# Nanobody edits against an actinomycete carboxymuconolactone decarboxylase

The surface covered by the nanobody was a patch of helices and adjoining loops on a carboxymuconolactone decarboxylase from Actinomycetes. It mixed prolines, aromatic rings and other nonpolar side chains with threonines and a few charged residues.

Target sequence: MPADVRRRHTSRALHKLHRRYGMTAPRIAPLDPEHLAPKVRELLDALPDTALRTANITTTLARHPELLAASFPLSTMLLYAGTLPDRDRELVILRTAHLAGSAYIHAQHVRIGHLAGLTPAEIARTAAGPGADDWSAHEAALLTAADELHHHACISEATWQRLAQHYGEQQLIEVSVLAGHYRMWAAALNSFGVTPDPAPPTAEREVSDATG

Starting nanobody (VHH): QVQLQESGGGLVQPGSSLRLSCAASGFDFTRYFMHWVRQAPGKGPEWVSIIFGRQGITNYATSVKGRFSISRDNPSKTLYLQMNSLRPEDSAVYYCARTSVLAFFNSKKPESLDYRGQGTQVTVSS

Predicted complex (target, then binder):
């Protein structure tokens, strides 16, 4: 409790220090949307989410367009057409982003997490981890799996058996691949120094509640 | 058996609204992207709208953006198209179609989508 007050003061100073490890510009800059080569423009136009077409992750990775294109089917399957419940998917992503220190992925998935039915309290609770109060046994096991994948590159037998009480084979496969997939992007985005997407004009206030 | 059954069309005056439905069965509805495509007499198919995933991310043809709204109700396995401010140019047979994620990235042509129904006629005339 007393450390919580000191941590709030430190958190404001830490926000300034997390300005990308002193990076004043990314190591790999995003492409300028106004000067895209025709083949790159065609590639970005294939993305289903129009907001993603101009996002810094996409326009940075478009400097390697073949790699970006190769990632689209897997990324789209995991996010939009997988077998995990939307809520469970977002718990894994939010925990993975927290553990990997990816503010970029975390911010994106706060918004998507709200759409998946997570409350602001639940989103904040993913940072506290599987031992926080109010997780169901399944949800705690899911967050534990994300931790084990992050720290040990393997889900333990005990955690696997707990997940298997609720999940079938395809869902178990997806948990591991999902966590690894977002860990991979977190490492890349951190290394490239990808900056947060610009705040939209006043009219783009988050429609969903973003207070978490 | 995979089924897609369109309904809700009709004869309406310009400026009117209609809501189309597409009842789906025989597949895991939540794992497919869903589309509306229309075909006017003597013309090729024209893609109208897509809804991606369970979260309701959507996209529209320029000709209908701002007037049409695609949605899905996953528990009832039903796709909808709300059509507002209808124009004579919107007159067509409307079809729903599905794609898997893999098929979506392999082909973008409306002819290559997976259609199963007879469509529903929308006629906009004074």
């Amino acid at each position: 409790m007393p450390a919580d007050v000191r941590r709030r003061h430190t958190s404001r100073a830490l926000h300034k220090l997390h300005r990308r490890y002193g990076m004043t510009a990314p190591r790999i800059a995003p492409l300028d949307p106004e000067h895209l080569a025709p083949k790159v423009r065609e590639l970005l136009d294939a993305l289903p989410d129009t907001a993603l077409r101009t996002a810094n992750i996409t326009t940075t990775l478009a400097r390697h367009p073949e790699l970006l294109a190769a990632s689209f089917p897997l990324s789209t399957m995991l996010l939009y057409a997988g077998t995990l419940p939307d809520r469970d998917r977002e718990l894994v992503i939010l925990r993975t982003a927290h553990l990997a220190g990816s503010a970029y992925i975390h911010a994106q998935h706060v918004r998507i997490g709200h759409l998946a039915g997570l409350t602001p309290a639940e989103i904040a609770r993913t940072a506290a981890g599987p031992g926080a109060d109010d997780w169901s046994a399944h949800e705690a096991a899911l967050l534990t799996a994300a931790d084990e994948l992050h720290h040990h590159a393997c889900i333990s037998e005990a955690t696997w058996q707990r997940l298997a009480q609720h999940y079938g084979e395809q869902q178990l496969i997806e948990v591991s691949v999902l966590a690894g997939h977002y860990r991979m992007w977190a490492a890349a985005l951190n290394s490239f120094g990808v900056t947060p997407d610009p705040a939209p004009p006043t009219a783009e206030r988050e429609v969903s509640d973003a207070t978490g | 058996q995979v089924q897609l059954q369109e309904s809700g069309g009709g004869l309406v005056q310009p400026g009117s609204s209609l809501r189309l439905s597409c009842a789906a069965s025989g597949f895991d509805f939540t794992r497919y992207f869903m589309h509306w495509v229309r075909q006017a007499p003597g013309k090729g198919p024209e893609w109208v709208s897509i809804i991606f995933g369970r979260q309701g991310i959507t996209n529209y043809a320029t000709s209908v953006k701002g007037r049409f709204s695609i949605s899905r109700d996953n528990p009832s396995k039903t796709l909808y198209l709300q059509m507002n401010s209808l124009r004579p140019e919107d007159s067509a047979v409307y079809y729903c179609a599905r794609t898997s994620v893999l098929a979506f990235f392999n082909s973008k042509k409306p002819e290559s989508l997976d259609y199963r129904g007879q469509g529903t006629q929308v006629t906009v005339s004074s």

Residues are numbered sequentially along each chain, not by an antibody scheme. Each trial made one edit to the reference, meaning the best design up to that point, and was compared with it. All structures and binding effects here were computed, not measured, and may be mistaken.

## 1. Q55G

Binder Q55, in CDR2, lay against target Y80 and hydrogen-bonded to target D86 and the L79 backbone. With glycine in its place, the design was predicted to bind more weakly, and the start remained the reference. No reliable pose emerged, but glycine has no side chain to make those contacts, which probably accounted for the loss.

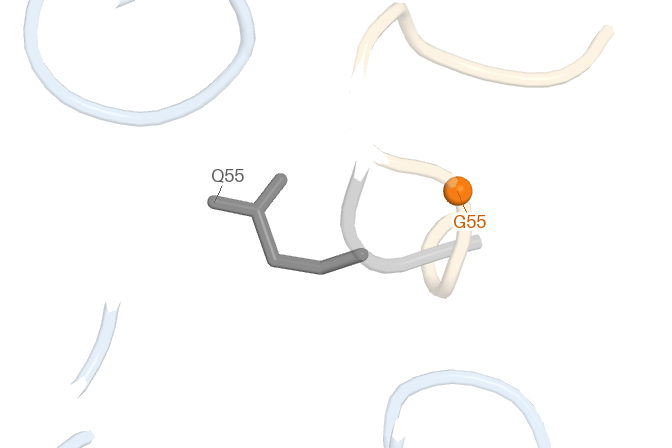
Q55G, with the old binder laid onto the new pose and no target residue near enough to draw; close-ups show the old side chain in gray, the new in orange and target residues in blue. These views use one predicted model apiece and draw its polar contacts as dashes; only those that persist from model to model count as bonds in the text.

## 2. F33Y

This edit added a hydroxyl to binder F33, a CDR1 residue resting on target T76. The variant underperformed in silico and was dropped. Its placement was uncertain, so no new contacts could be assigned. The site may have lacked room for a longer side chain, or a partner for its polar tip.

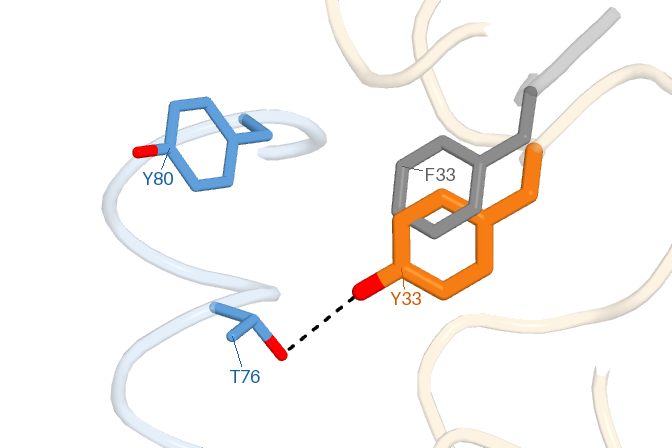
F33Y, shown with target T76 and Y80.

## 3. R54V

In CDR2, binder R54 formed a salt bridge with target D86 and hydrogen bonds to the backbone of target G82 and L84, although it also sat near the like-charged target R89. Valine gave weaker predicted binding and was not kept. The complex could not be modelled with confidence. Arginine's polar bonds were presumably worth more than any relief from repulsion.

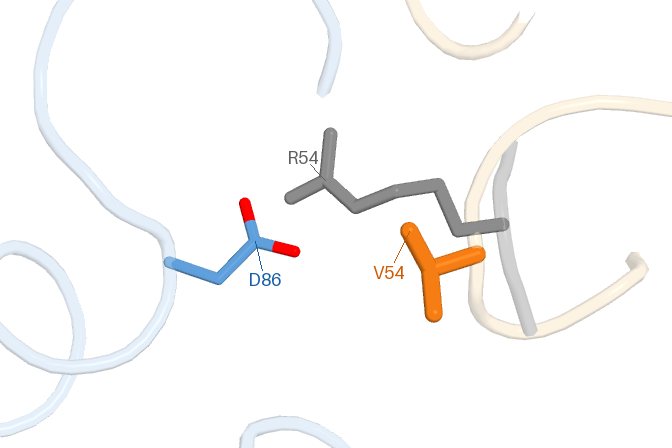
R54V beside target D86, with the old binder laid onto the new pose.

## 4. G53E

Binder G53, also in CDR2, only grazed target Y80. A glutamate here underperformed the reference in silico and was set aside. With no dependable pose, the contacts offered no explanation. In general, a glycine can allow a loop shape or a close approach that a larger, charged residue would disturb.

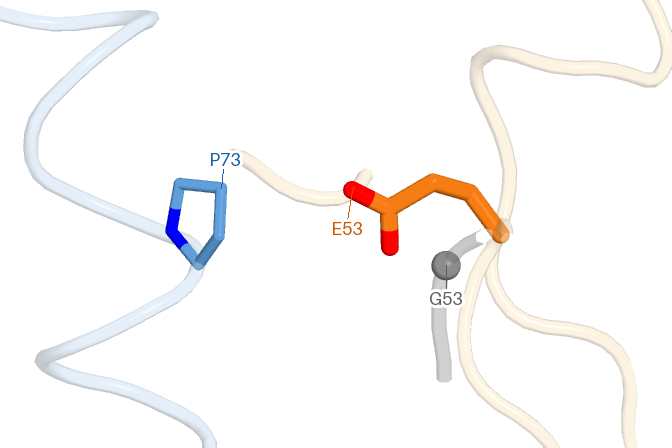
G53E and target P73, with the old binder superimposed on the new pose.

## 5. R54I

Isoleucine, a little larger than valine, replaced binder R54 and its bonds to target D86, G82 and L84. The design was predicted to bind more weakly, so arginine stayed. The binding geometry was again unresolved. Taken together, the two substitutions suggested that a branched hydrocarbon could not stand in for a long, charged hydrogen-bond donor.

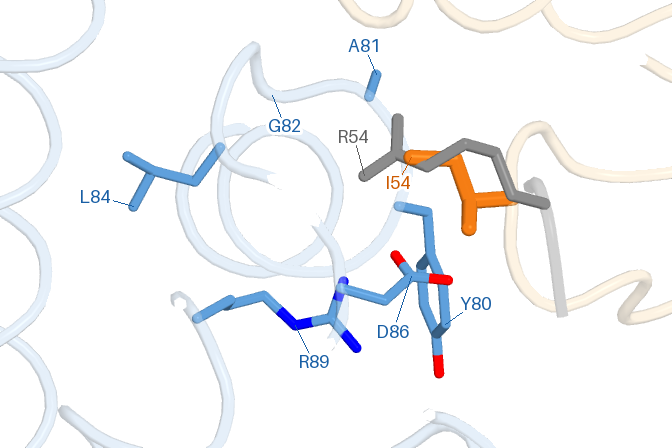
R54I among target Y80, A81, G82, L84, D86 and R89.

## 6. F52R

The ring of binder F52, in CDR2, leaned on target P48. Exchanging it for arginine weakened predicted binding, and the reference was unchanged. The variant had no trustworthy pose. A proline ring offers a nonpolar face, which plausibly made a poor partner for a charged group that prefers water.

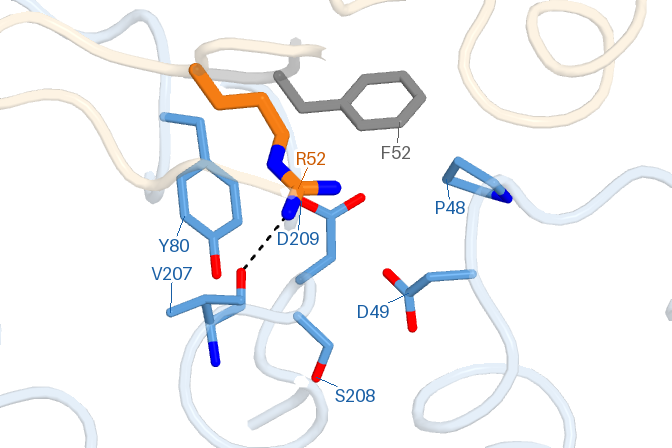
F52R with target P48, D49, Y80, V207, S208 and D209.

## 7. F52I

Binder F52, in contact with target P48, was next changed to isoleucine. This design outperformed the start in silico and became the reference.

I52 touched both P48 and Y80 of the target. Elsewhere, binder F104 gained contact with P48, while binder Q55 lost its hydrogen bond to the target L79 backbone. A smaller side chain that was still nonpolar may have let the loops settle more closely around the proline.

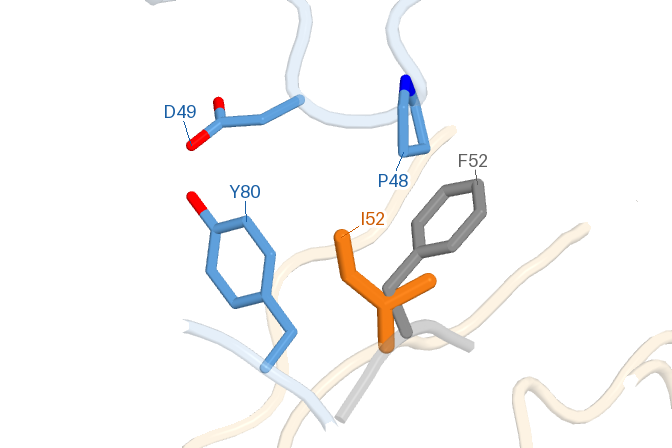
F52I with target P48, D49 and Y80.

## 8. R31F

In the new reference, binder R31 of CDR1 lay along target T83 and hydrogen-bonded to the target A81 backbone. The phenylalanine variant was predicted to bind far more weakly and was discarded. It could not be placed reliably. A rigid ring cannot donate arginine's side-chain hydrogen bonds, and probably suited this polar loop less well.

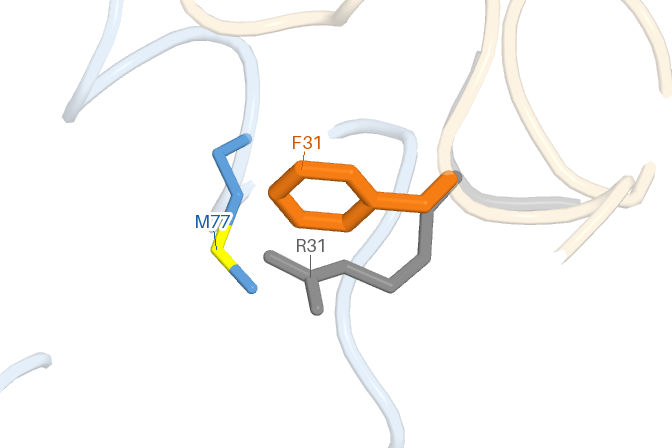
R31F and target M77, with the old binder laid onto the new pose.

## 9. V101P

Binder V101, in CDR3, nestled against the target helix at P73, T76 and M77. Proline underperformed in silico, and valine was retained.

The pose shifted, leaving P101 against target A81 instead. Binder F104 picked up target L47 and T76, while binder F105 gained target L43 and lost T76. Proline's constrained backbone may have reshaped CDR3, and the new contacts apparently did not make up for the original fit.

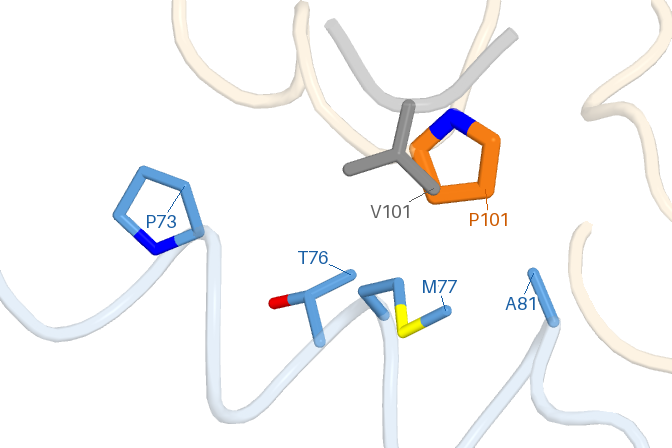
V101P with target P73, T76, M77 and A81.

## 10. Q55G

The glycine edit was repeated on the reference carrying I52, in which binder Q55 rested against target L115. Predicted binding was much weaker, so glutamine stayed. No convincing pose was found. Glycine had now lost in two backgrounds, suggesting a need for the side chain's contacts, a cost from added loop flexibility, or both.

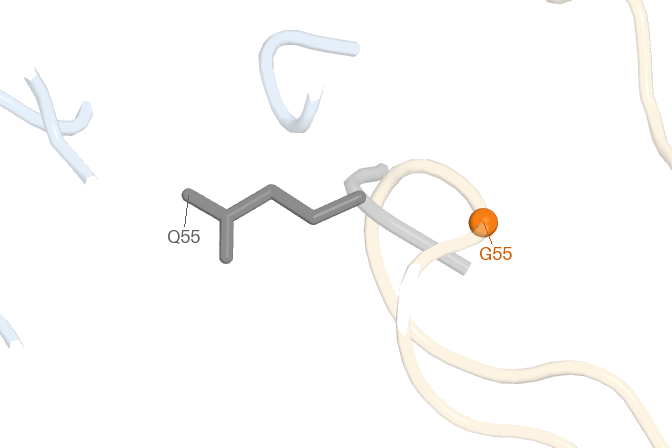
Q55G with the old binder superimposed on the new pose and no target residue within drawing distance.

## 11. I50Y

Binder I50, in CDR2, had no consistent contact with the target. With tyrosine there, the design was predicted to bind more tightly, and the edit joined F52I in the reference. Y50 pressed against target P48 and hydrogen-bonded to its backbone. The longer side chain seemed to span a gap that isoleucine could not.

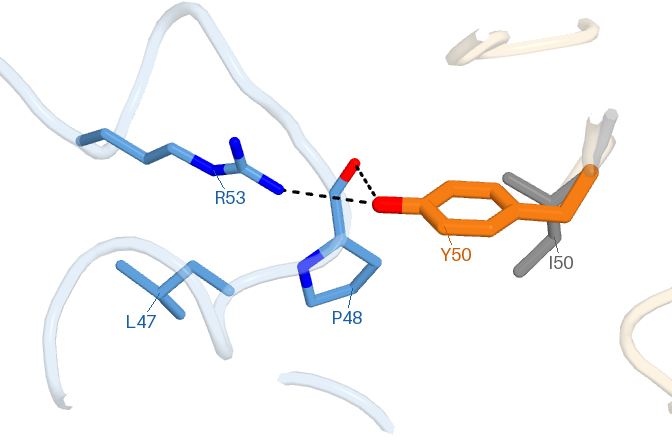
I50Y with target L47, P48 and R53.

## 12. F104R

Arginine replaced binder F104, the CDR3 ring that had come to rest on target P48. The variant underperformed by a wide margin in silico and was not carried forward. Its contacts could not be established. As at binder position 52, putting a charge in place of a nonpolar partner of the proline was the likely cost.

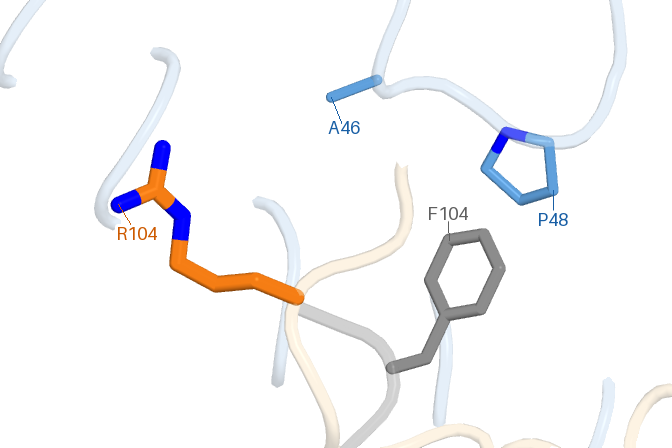
F104R with target A46 and P48.

## 13. F33L

Binder F33, by now touching target T76 and Y80, was changed to leucine. The result outperformed the reference in silico and replaced it.

L33 itself made no lasting target contact. Binder I57 gained contact with target P48, and binder N59 formed hydrogen bonds to the P48 backbone and target R53. Binder Y50 lost its hydrogen bond to P48, and binder F105 lost contact with that proline. The benefit therefore looked indirect: less bulk at position 33 may have let CDR2 seat better, a reading that also fitted the earlier loss with the larger tyrosine.

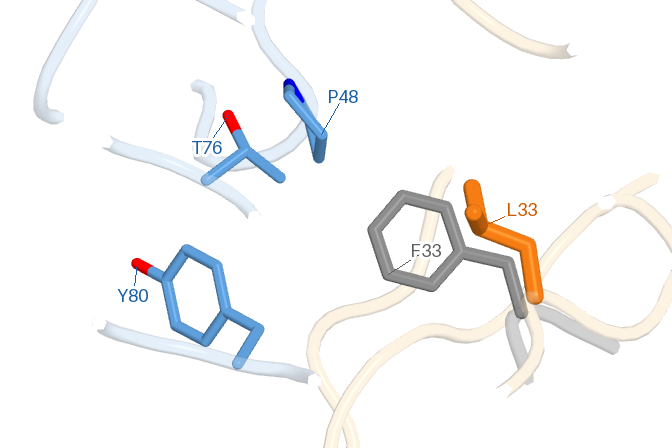
F33L with target P48, T76 and Y80.

## 14. F105T

Binder F105, in CDR3, spread across target A46, F72, P73 and T76. Threonine made predicted binding far weaker, and the ring was kept. The variant's position on the target was left uncertain. A short, polar side chain probably could not cover this broad, mostly nonpolar patch.

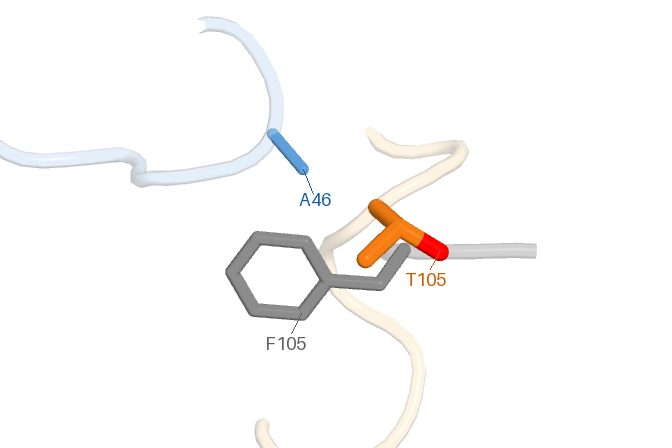
F105T and target A46, with the old binder laid onto the new pose.

## 15. I52T

Binder I52 sat against target P48 and Y80 and was exchanged for threonine, which is similarly branched but smaller and polar. The design was predicted to bind far more weakly, leaving the reference as it was. No credible pose resulted. Alongside phenylalanine and arginine, this suggested that the position needed a fully nonpolar side chain of moderate size.

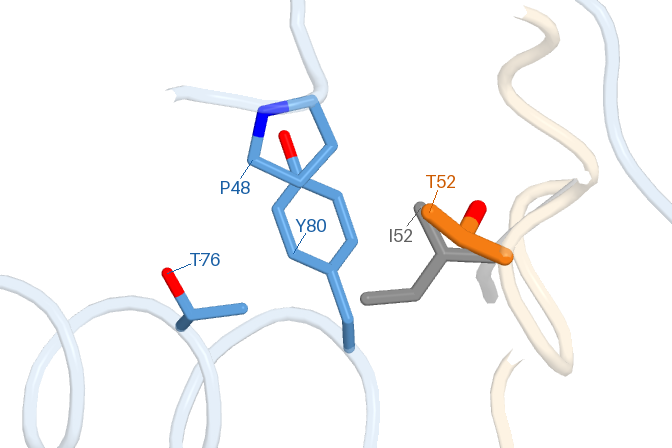
I52T with target P48, T76 and Y80.

## The final design

The best design overall carried F33L+I50Y+F52I. It was predicted to bind far more tightly than the start, although confidence in its modelled interface was only moderate.

Final sequence: QVQLQESGGGLVQPGSSLRLSCAASGFDFTRYLMHWVRQAPGKGPEWVSYIIGRQGITNYATSVKGRFSISRDNPSKTLYLQMNSLRPEDSAVYYCARTSVLAFFNSKKPESLDYRGQGTQVTVSS

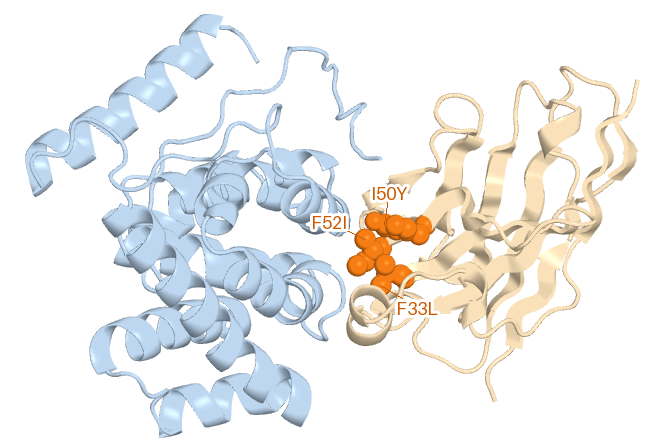
The whole final complex, with the target in pale blue, the binder in pale orange and the side chains changed by F33L+I50Y+F52I as orange spheres.

## What this target wants from a binder

The predictions favored a nonpolar enclosure around target P48, built from binder Y50, I52, I57 and F104, with the isoleucines also reaching target Y80. Position 50 benefited from tyrosine's reach, and position 52 did best with a medium-sized aliphatic residue. On the target helix bearing P73 and T76, the models preferred valine to proline at binder position 101 and a large ring to threonine at 105, with binder L102 also touching P73.

Polar contacts complemented this packing. The predictions favored keeping binder R54 for its salt bridge to target D86, binder R31 against target T83, and binder Q55, which ended up hydrogen-bonded to the target L115 backbone. Binder N59 bonded to target P48 and R53, but like I57 and L102 it was never edited, so its importance was untested.

At binder position 33, the models preferred leucine to an aromatic ring, even at the cost of direct contact. The binder changes to avoid, on these predictions, were arginine at 52 or 104, threonine at 52 or 105, nonpolar replacements for R31 or R54, tyrosine at 33, glutamate at 53, glycine at 55 and proline at 101.